Changing an antibody Fv against a PemK/MazF toxin

The target is a type II toxin-antitoxin system PemK/MazF family toxin from an unclassified Sphingomonas.

Target sequence: MIVVGVSKRAAAQKPRPFLVVQSDVFSDHATISLCPLTSVMSDTNLFRVSLEASPETGLDRDSEIQVDKLETLDRNEIVKIIGTIPITTMTRVDDALRRWLEL

Starting Fv, with heavy (H:) and light (L:) chains each numbered sequentially: VH: EVQLVESGGGLVQPGRSLRLSCTTSGFEFSDYHMSWFRQAPGKGLEWVGFIRTKSQSSTAEYAAFVKGRFTISRDDSRSIAYLQMTSLKPEDTAVYYCSRREIYFHYYMYWGQGTLVTVSS VL: DILMTQTPLSLSVTPGQPASISCKSSQSLLNKYGNTMLYWYLQKPGQSPQLLIYEASNRASGVPERFSGSGSGTDFTLKIRRVEAEDVGVYYCMQQLQFPLTFGQGTKVEIK

Co-folded model of the target and the binder:
């Protein structure tokens, strides 16, 4: 699930896209674990996963999921759900998370 | 400052062609989908069509009344969107507006001032 | 196509009094993520349209607090708590659930 969030702690407080990576089993928690998205492409980062812009993702620009920047937002910092990612992309995110966390 | 300026309107005879331009500045044009809207004199707003970003292959959507007569295109290197109109009819007489679709929220906040197209004998 | 029906089509209001505009859609405007794809615009005389309300109830940046939107499904309302002279113009609802994007007929608001 791709959401737009605004961190109250960030200096700019600009809306940013995130991929929710928290299990649905824990959906009633006060905080949400997510990976930020960026449109600034990287050639060499093993912990970036490419994601195409599409109506399904809700993205207007092609992006990368920054798995190595896993973070937590409060539920009230989530503004809206804008889309979803393909299952194949989520599989790559899962693999990148396992590598990042040595699981 | 975000700016959108429509141009190319004027008086044309039925059956003729006209190309409208939406010249933009103050933002990265290639990041935004664009819509064209129109408003006949004394009438309501009407959506004309929509063109996606290059990341989404610059595909376009059109209102039914277009019926293949209009084509929306974009030139990202010049930050310009176009509305090519052909086989113009008197009912195409309107002020034509362009607006960018905002990133993430997808609403239309910034509009040009419009350009008048009059189709008359 | 989603038909959008506004009532009333014209409204005369004494300054400082409330105004209410109804918009009905021919089908639900709720998308699969729970967002209601209903938008309100104001076109002041001689001006381009300006966004007032997005997703049924959220004020766009710079829009005065006297404007509020409500509703869900197919029935929506724009309210102006105390109409001011600068609020004169034509109000449009628009849906963005699916192409083609469609507008209501407009509601002309005038000062008595």
């Amino acid at each position: 699930m791709i959401v737009v969030g605004v961190s109250k702690r960030a200096a700019a407080q600009k809306p940013r896209p995130f991929l929710v990576v928290q299990s649905d089993v824990f959906s009633d928690h006060a905080t949400i674990s997510l990976c930020p998205l960026t449109s600034v492409m990287s050639d060499t980062n093993l912990f970036r996963v490419s994601l195409e812009a599409s109506p399904e993702t809700g993205l207007d620009r092609d992006s990368e999921i920054q798995v190595d920047k896993l973070e937590t937002l409060d539920r009230n910092e989530i503004v809206k759900i804008i889309g979803t990612i393909p299952i194949t992309t989520m599989t790559r995110v899962d693999d990148a998370l396992r590598r990042w966390l040595e699981l | 400052e975000v700016q959108l300026v429509e141009s190319g309107g004027g008086l044309v005879q039925p059956g003729r062609s006209l190309r409208l331009s939406c010249t933009t500045s103050g933002f990265e044009f290639s990041d935004y989908h664009m819509s064209w809207f129109r408003q006949a004199p004394g009438k309501g707003l009407e959506w004309v069509g929509f063109i996606r970003t290059k990341s989404q292959s610059s595909t376009a959507e059109y209102a039914a009344f277009v019926k293949g007569r209009f084509t929306i295109s974009r030139d990202d290197s010049r930050s310009i969107a176009y509305l090519q109109m052909t086989s113009l009819k008197p009912e195409d007489t309107a002020v034509y507006y362009c607006s960018r679709r905002e990133i993430y929220f997808h609403y239309y906040m910034y509009w040009g001032q419009g350009t008048l197209v009059t189709v008359s004998s | 196509d989603i038909l959008m029906t506004q009532t009333p089509l014209s409204l005369s209001v004494t300054p400082g009094q409330p105004a209410s505009i109804s918009c009905k859609s021919s089908q639900s405007l709720l998308n699969k993520y729970g967002n209601t794809m209903l938008y309100w615009y104001l076109q002041k005389p001689g001006q381009s349209p300006q966004l007032l309300i997005y997703e049924a109830s959220n004020r766009a940046s710079g829009v005065p607090e006297r404007f509020s939107g409500s509703g869900s499904g197919t029935d929506f309302t724009l309210k102006i708590r105390r109409v001011e002279a600068e609020d004169v113009g034509v109000y449009y609802c628009m849906q963005q659930l699916q192409f083609p994007l469609t507008f209501g007929q407009g509601t002309k608001v005038e000062i008595k």

All structures and shifts in binding described here are computed, and none has been checked by measurement.

Mutant 1. Q: In CDR-H2, H:Thr53 hydrogen-bonds to the backbone of target Asp60, while in CDR-L1, L:Tyr33 lies against target Ile81 through Thr84. What do H:p.Thr53Arg and L:p.Tyr33Trp do together? A: The mutant ranks far lower, so the starting design remains the template, the best so far. No reliable bound arrangement emerges. Either larger side chain might crowd the interface.

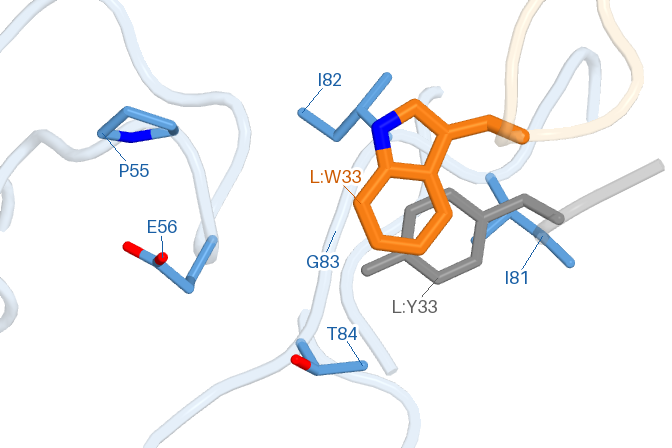
L:p.Tyr33Trp near target Ile81 through Thr84, with the old side chain gray, the new one orange and target residues blue. In every panel, a dashed line is a polar contact in that particular model; the discussion ignores those that don't recur across predictions.

Mutant 2. Q: H:His106 in CDR-H3 touches target Gly58 and hydrogen-bonds to target Asp60. How does H:p.His106Asn fare? A: It ranks better and becomes the template. The asparagine only grazes Asp60, but H:His33 now rests against that residue. A smaller side chain may let its neighbours settle closer.

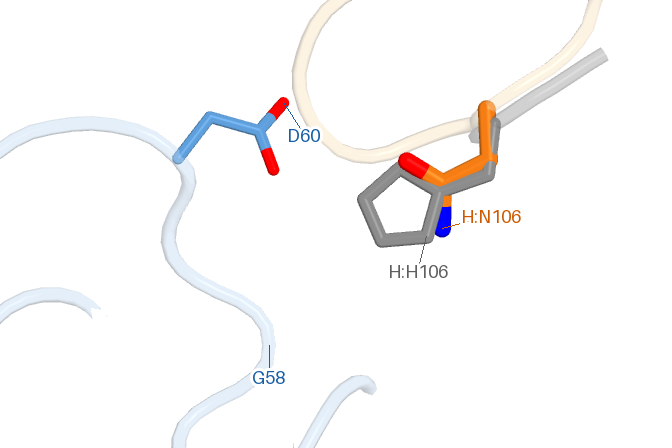
H:p.His106Asn beside target Gly58 and Asp60.

Mutant 3. Q: In CDR-H2, H:Ser55 touches target Arg61, and H:Gln56 meets target Ala53, Ser54 and the Leu59 backbone. What follows from H:p.Ser55Asp with H:p.Gln56Tyr? A: Predicted binding is improved, and both are kept. The aspartate forms a salt bridge with Arg61 and bonds to the backbone of target Asp62, despite their like charges. The tyrosine adds contact with target Pro55 and Asp60 and a hydrogen bond to the Ser54 backbone. Charge pairing and broader coverage of this loop may both help.

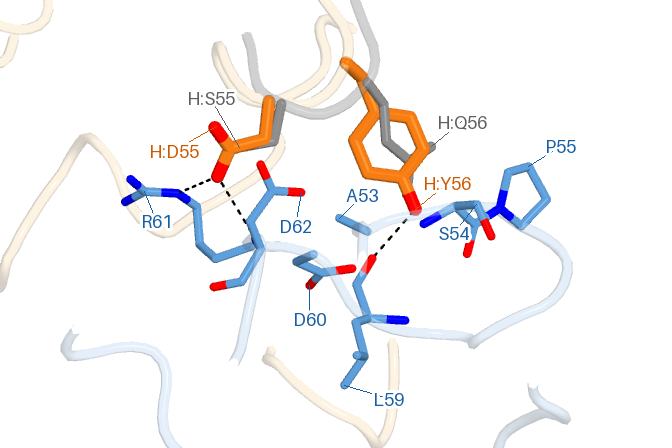
H:p.Ser55Asp and H:p.Gln56Tyr with target Ala53 through Pro55 and Leu59 through Asp62.

Mutant 4. Q: H:Lys54 sits near the like charge of target Arg61, and H:Tyr56 covers the adjoining loop surface. What about H:p.Lys54Tyr with H:p.Tyr56Pro? A: This pair ranks far worse and is dropped. The model cannot place the antibody with confidence. Proline lacks the aromatic face and constrains the backbone, a plausible cause, though the change at H:54 could contribute.

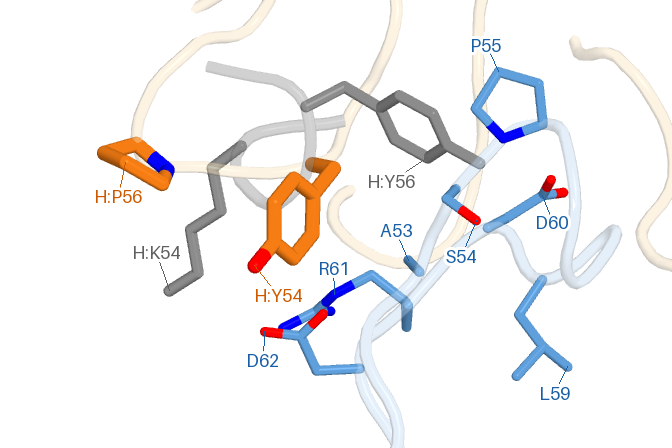
H:p.Lys54Tyr and H:p.Tyr56Pro laid onto the template's pose, near target Pro55, Asp60 and Arg61.

Mutant 5. Q: H:Arg101 in CDR-H3 forms a salt bridge with target Asp60. What happens with H:p.Arg101Asn? A: Predicted binding is greatly reduced, and the arginine stays. No dependable complex is found, probably because short, neutral asparagine cannot replace that charge pair.

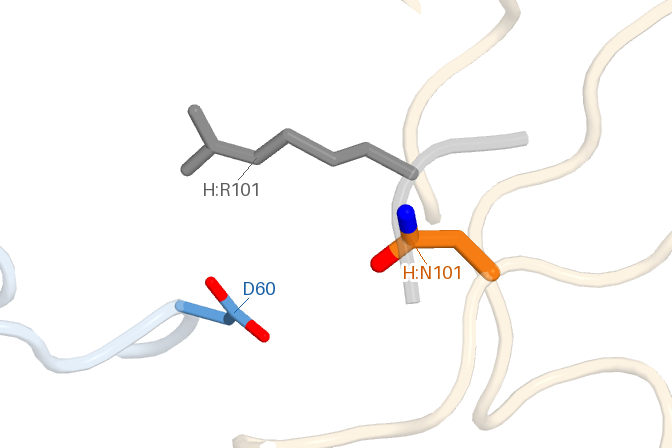
H:p.Arg101Asn with target Asp60.

Mutant 6. Q: H:Ile103 in CDR-H3 brushes target Asp60, and L:Asn31 in CDR-L1 has no lasting target contact. Where do H:p.Ile103Glu and L:p.Asn31Asp lead? A: The mutant ranks higher and is the new template. The glutamate forms a salt bridge with target Arg61, which moves out of contact with H:Ser30 and H:Thr53. L:Asp31 makes no lasting contact either. The new charge pair is the likelier reason, but it was not tested alone.

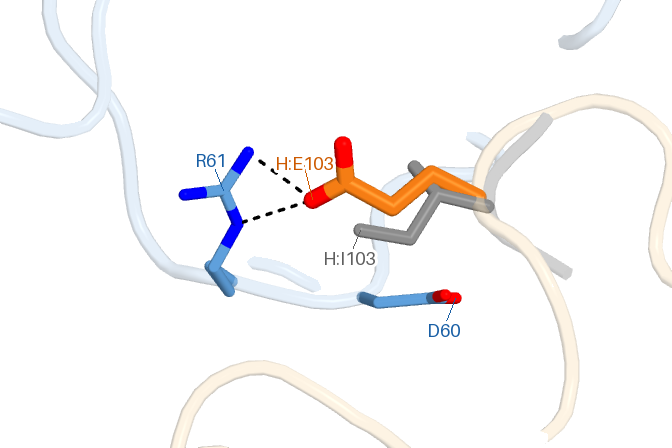
H:p.Ile103Glu near target Asp60 and Arg61.

Mutant 7. Q: H:His33 in CDR-H1 touches and hydrogen-bonds to target Asp60, and L:Tyr33 lies on the target strand from Ile81 to Gly83. How do H:p.His33Asn and L:p.Tyr33Trp compare? A: Predicted binding is essentially unchanged, and the template stays. Asparagine retains the hydrogen bond with less packing, while tryptophan also reaches target Thr84. Since tryptophan fits here, suspicion for mutant 1 shifts toward H:Arg53.

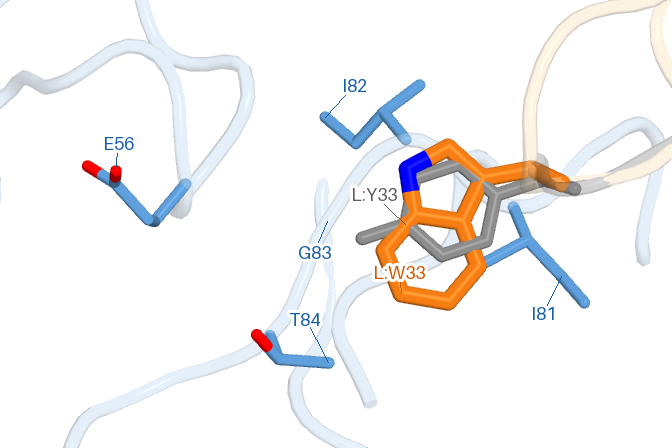
L:p.Tyr33Trp with target Glu56 and Ile81 through Thr84.

Mutant 8. Q: H:Phe105 in CDR-H3 nestles against target Val4, Pro15, Val79 and Lys80. What is the effect of H:p.Phe105Glu? A: It ranks much lower and is discarded. Only a backbone hydrogen bond to Lys80 is seen at this position. Despite the nearby lysine, a carboxylate seems ill suited to this largely nonpolar patch.

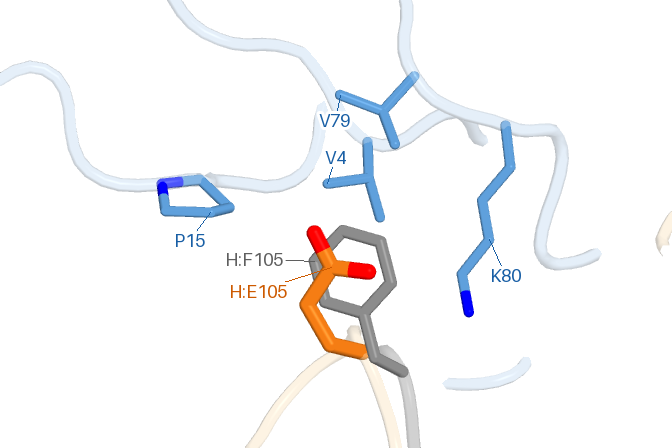
H:p.Phe105Glu with target Val4, Pro15, Val79 and Lys80.

Mutant 9. Q: Beside that phenylalanine, L:Glu55 in CDR-L2 forms a salt bridge with target Lys80. What comes of H:p.Phe105Asn with L:p.Glu55Asp? A: Predicted binding is reduced, so neither is kept. Aspartate preserves the salt bridge, but asparagine offers just a backbone bond to Lys80, and H:Tyr104 loses its own. The missing nonpolar contact is the more likely cost.

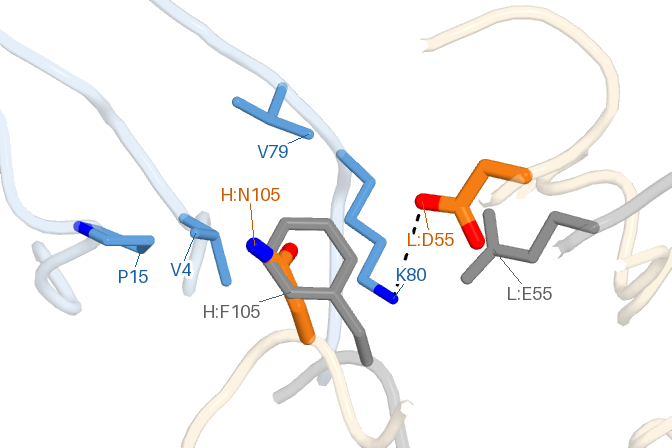
H:p.Phe105Asn and L:p.Glu55Asp with target Val4, Pro15, Val79 and Lys80.

Mutant 10. Q: H:Tyr104 in CDR-H3 rests on target Val4 and Pro17 and bonds through its backbone to target Lys80, next to the patch under H:Phe105. How does H:p.Tyr104Leu with H:p.Phe105Asn rank? A: Far worse, and the template is retained. No convincing binding mode appears. Removing both rings probably strips away too much nonpolar contact.

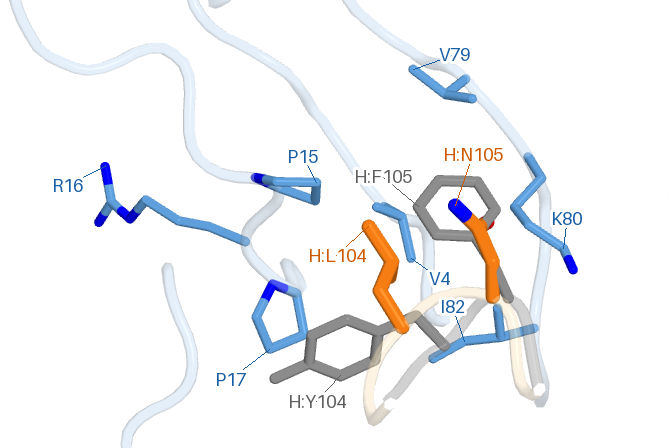
H:p.Tyr104Leu and H:p.Phe105Asn laid onto the template's pose, near target Val4, Pro15, Pro17, Val79 and Lys80.

Mutant 11. Q: H:Glu102 in CDR-H3 only skims target Asp60, while H:Phe105 covers its nonpolar patch. What do H:p.Glu102Thr and H:p.Phe105Tyr yield? A: The mutant ranks far lower and is set aside. Its placement on the target is uncertain. The added hydroxyl may fit the patch poorly, or the glutamate may support the loop's shape.

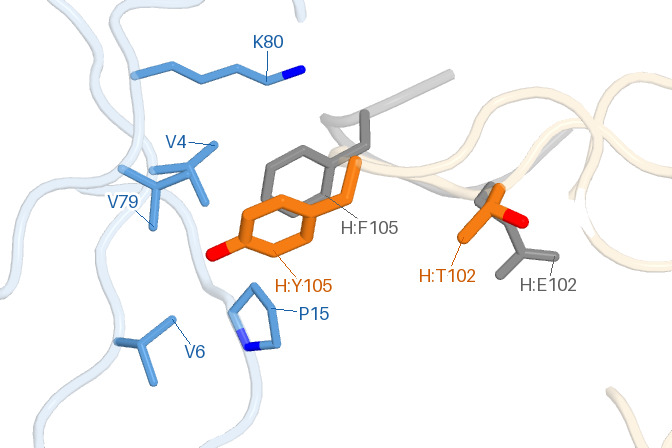
H:p.Glu102Thr and H:p.Phe105Tyr with target Val4, Pro15, Val79 and Lys80.

Mutant 12. Q: With H:Glu102 again at the edge of target Asp60 and H:Tyr104 on target Val4 and Pro17, what about H:p.Glu102Leu plus H:p.Tyr104Gln? A: Predicted binding is sharply reduced, and both are dropped. The model settles on no trustworthy complex. Glutamine may be a poor substitute for the ring, though this mutant also shares the loss of H:Glu102 with the previous one.

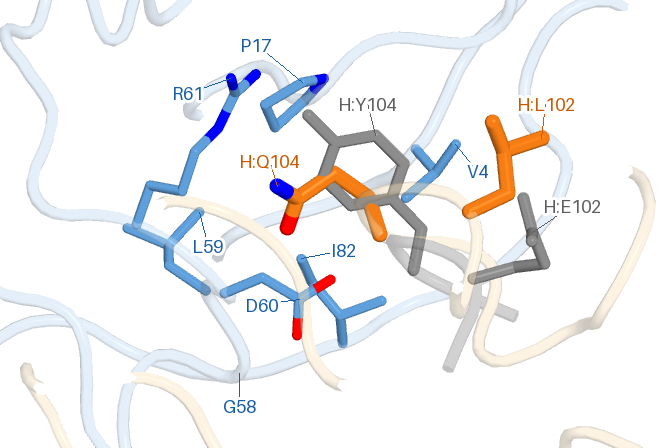
H:p.Glu102Leu and H:p.Tyr104Gln near target Val4, Pro17, Asp60 and Arg61.

Mutant 13. Q: Neither H:Phe29 in CDR-H1 nor H:Tyr107 in CDR-H3 touches the target consistently. What do H:p.Phe29Leu and H:p.Tyr107Ser do? A: They rank better together and enter the template. Neither new residue makes a lasting contact, and H:Phe105 slips off target Val4. The contacts do not explain this gain.

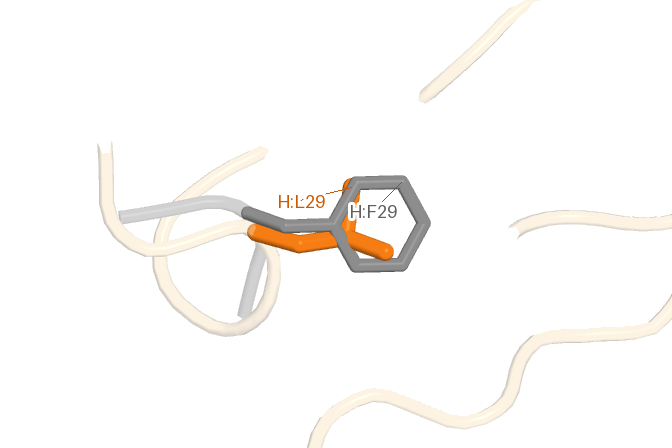
H:p.Phe29Leu, with no target residue close enough to draw.

Mutant 14. Q: H:Tyr56 hydrogen-bonds to the backbones of target Ser54 and Leu59, and H:Phe105 touches target Pro15, Val79 and Lys80. How do H:p.Tyr56Phe and H:p.Phe105Trp fare? A: The mutant ranks much worse, leaving the template in place. Phenylalanine still covers the loop but makes neither hydrogen bond, and tryptophan touches only Pro15. The missing hydroxyl, the oversized ring or both could be responsible.

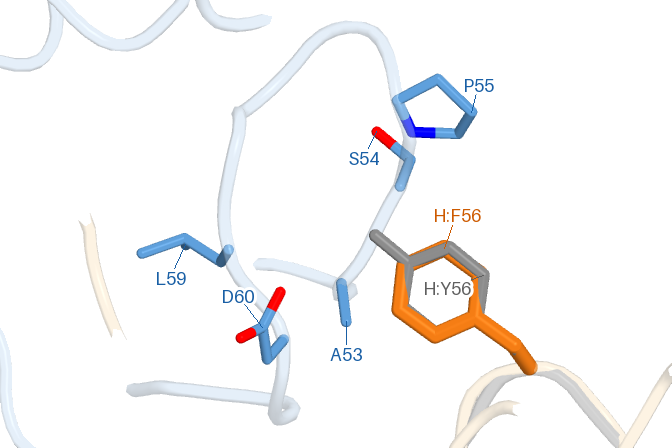
H:p.Tyr56Phe with target Ala53, Ser54, Pro55, Leu59 and Asp60.

Mutant 15. Q: H:Phe105 still spans target Pro15, Val79 and Lys80. What does H:p.Phe105Leu do alone? A: It ranks lower and is not kept. Leucine reaches only Pro15, which suggests that the patch needs the right shape as well as a nonpolar side chain.

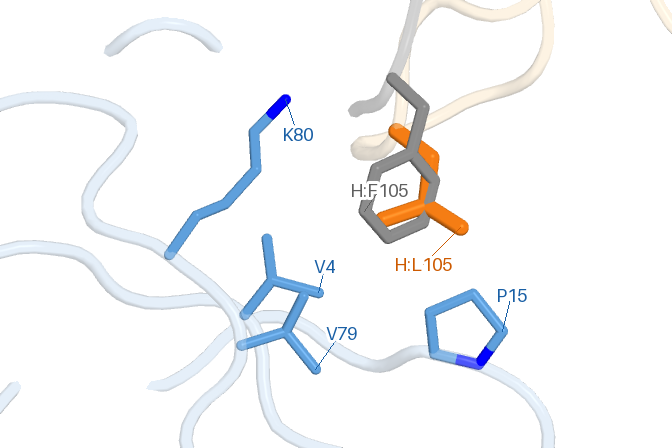
H:p.Phe105Leu with target Val4, Pro15, Val79 and Lys80.

Mutant 16. Q: L:Met37 in CDR-L1 has no persistent contact with the target. What is the result of L:p.Met37Gln? A: It ranks about the same, and methionine stays. Glutamine also stays clear of the target, which likely explains the indifference.

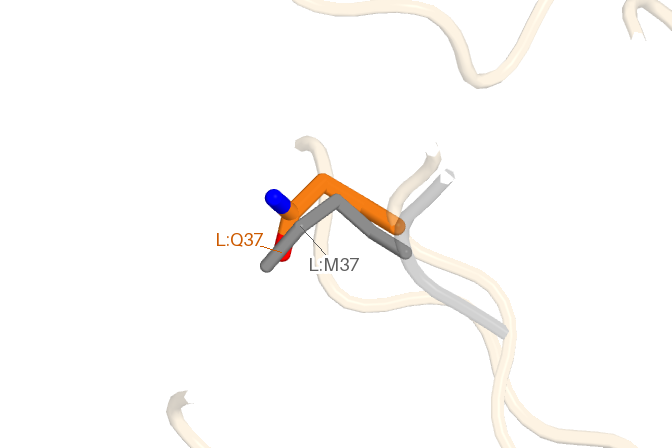
L:p.Met37Gln, with no target residue near enough to show.

The best design is mutant 13, which ranks far better than the start and has a confidently predicted interface. It carries H:p.Phe29Leu, H:p.Ser55Asp, H:p.Gln56Tyr, H:p.Ile103Glu, H:p.His106Asn, H:p.Tyr107Ser and L:p.Asn31Asp.

Final sequence: VH: EVQLVESGGGLVQPGRSLRLSCTTSGFELSDYHMSWFRQAPGKGLEWVGFIRTKDYSSTAEYAAFVKGRFTISRDDSRSIAYLQMTSLKPEDTAVYYCSRREEYFNSYMYWGQGTLVTVSS VL: DILMTQTPLSLSVTPGQPASISCKSSQSLLDKYGNTMLYWYLQKPGQSPQLLIYEASNRASGVPERFSGSGSGTDFTLKIRRVEAEDVGVYYCMQQLQFPLTFGQGTKVEIK

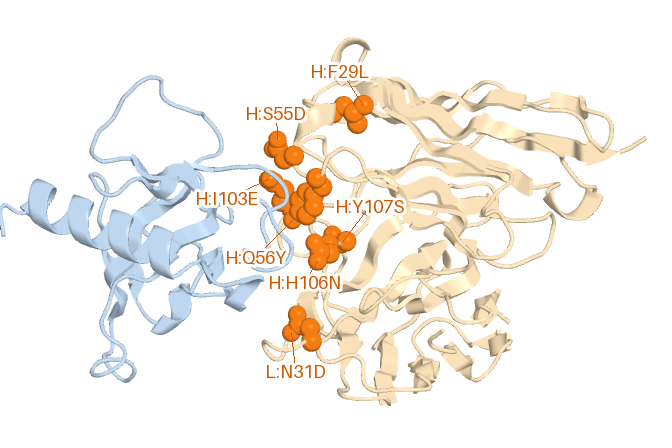
The whole final complex, with the target pale blue, the binder pale orange and side chains that differ from the start as orange spheres.

On the target's charged loop, the predictions favor complementary partners: H:Arg101 for Asp60, supported by hydrogen bonds from H:His33 and H:Thr53, and the acidic H:Asp31, H:Asp55 and H:Glu103 around Arg61. They also favor tyrosine at H:56, offering both a ring and hydrogen bonds, and the small asparagine at H:106.

On the target's strands and nearby Pro15, they favor aromatic contact: H:Tyr104 on Val4 and Pro17, H:Phe105 on Pro15, Val79 and Lys80, and tyrosine or tryptophan at L:33 along Ile81 to Gly83. L:Asn35 bonds to the Ile81 backbone, and an acid at L:55 pairs with Lys80.

The predictions argue most directly against replacing H:Arg101 or H:Phe105. Arginine at H:53, proline or phenylalanine at H:56, and changes at H:102 or H:104 also look risky, although these were tested only in pairs.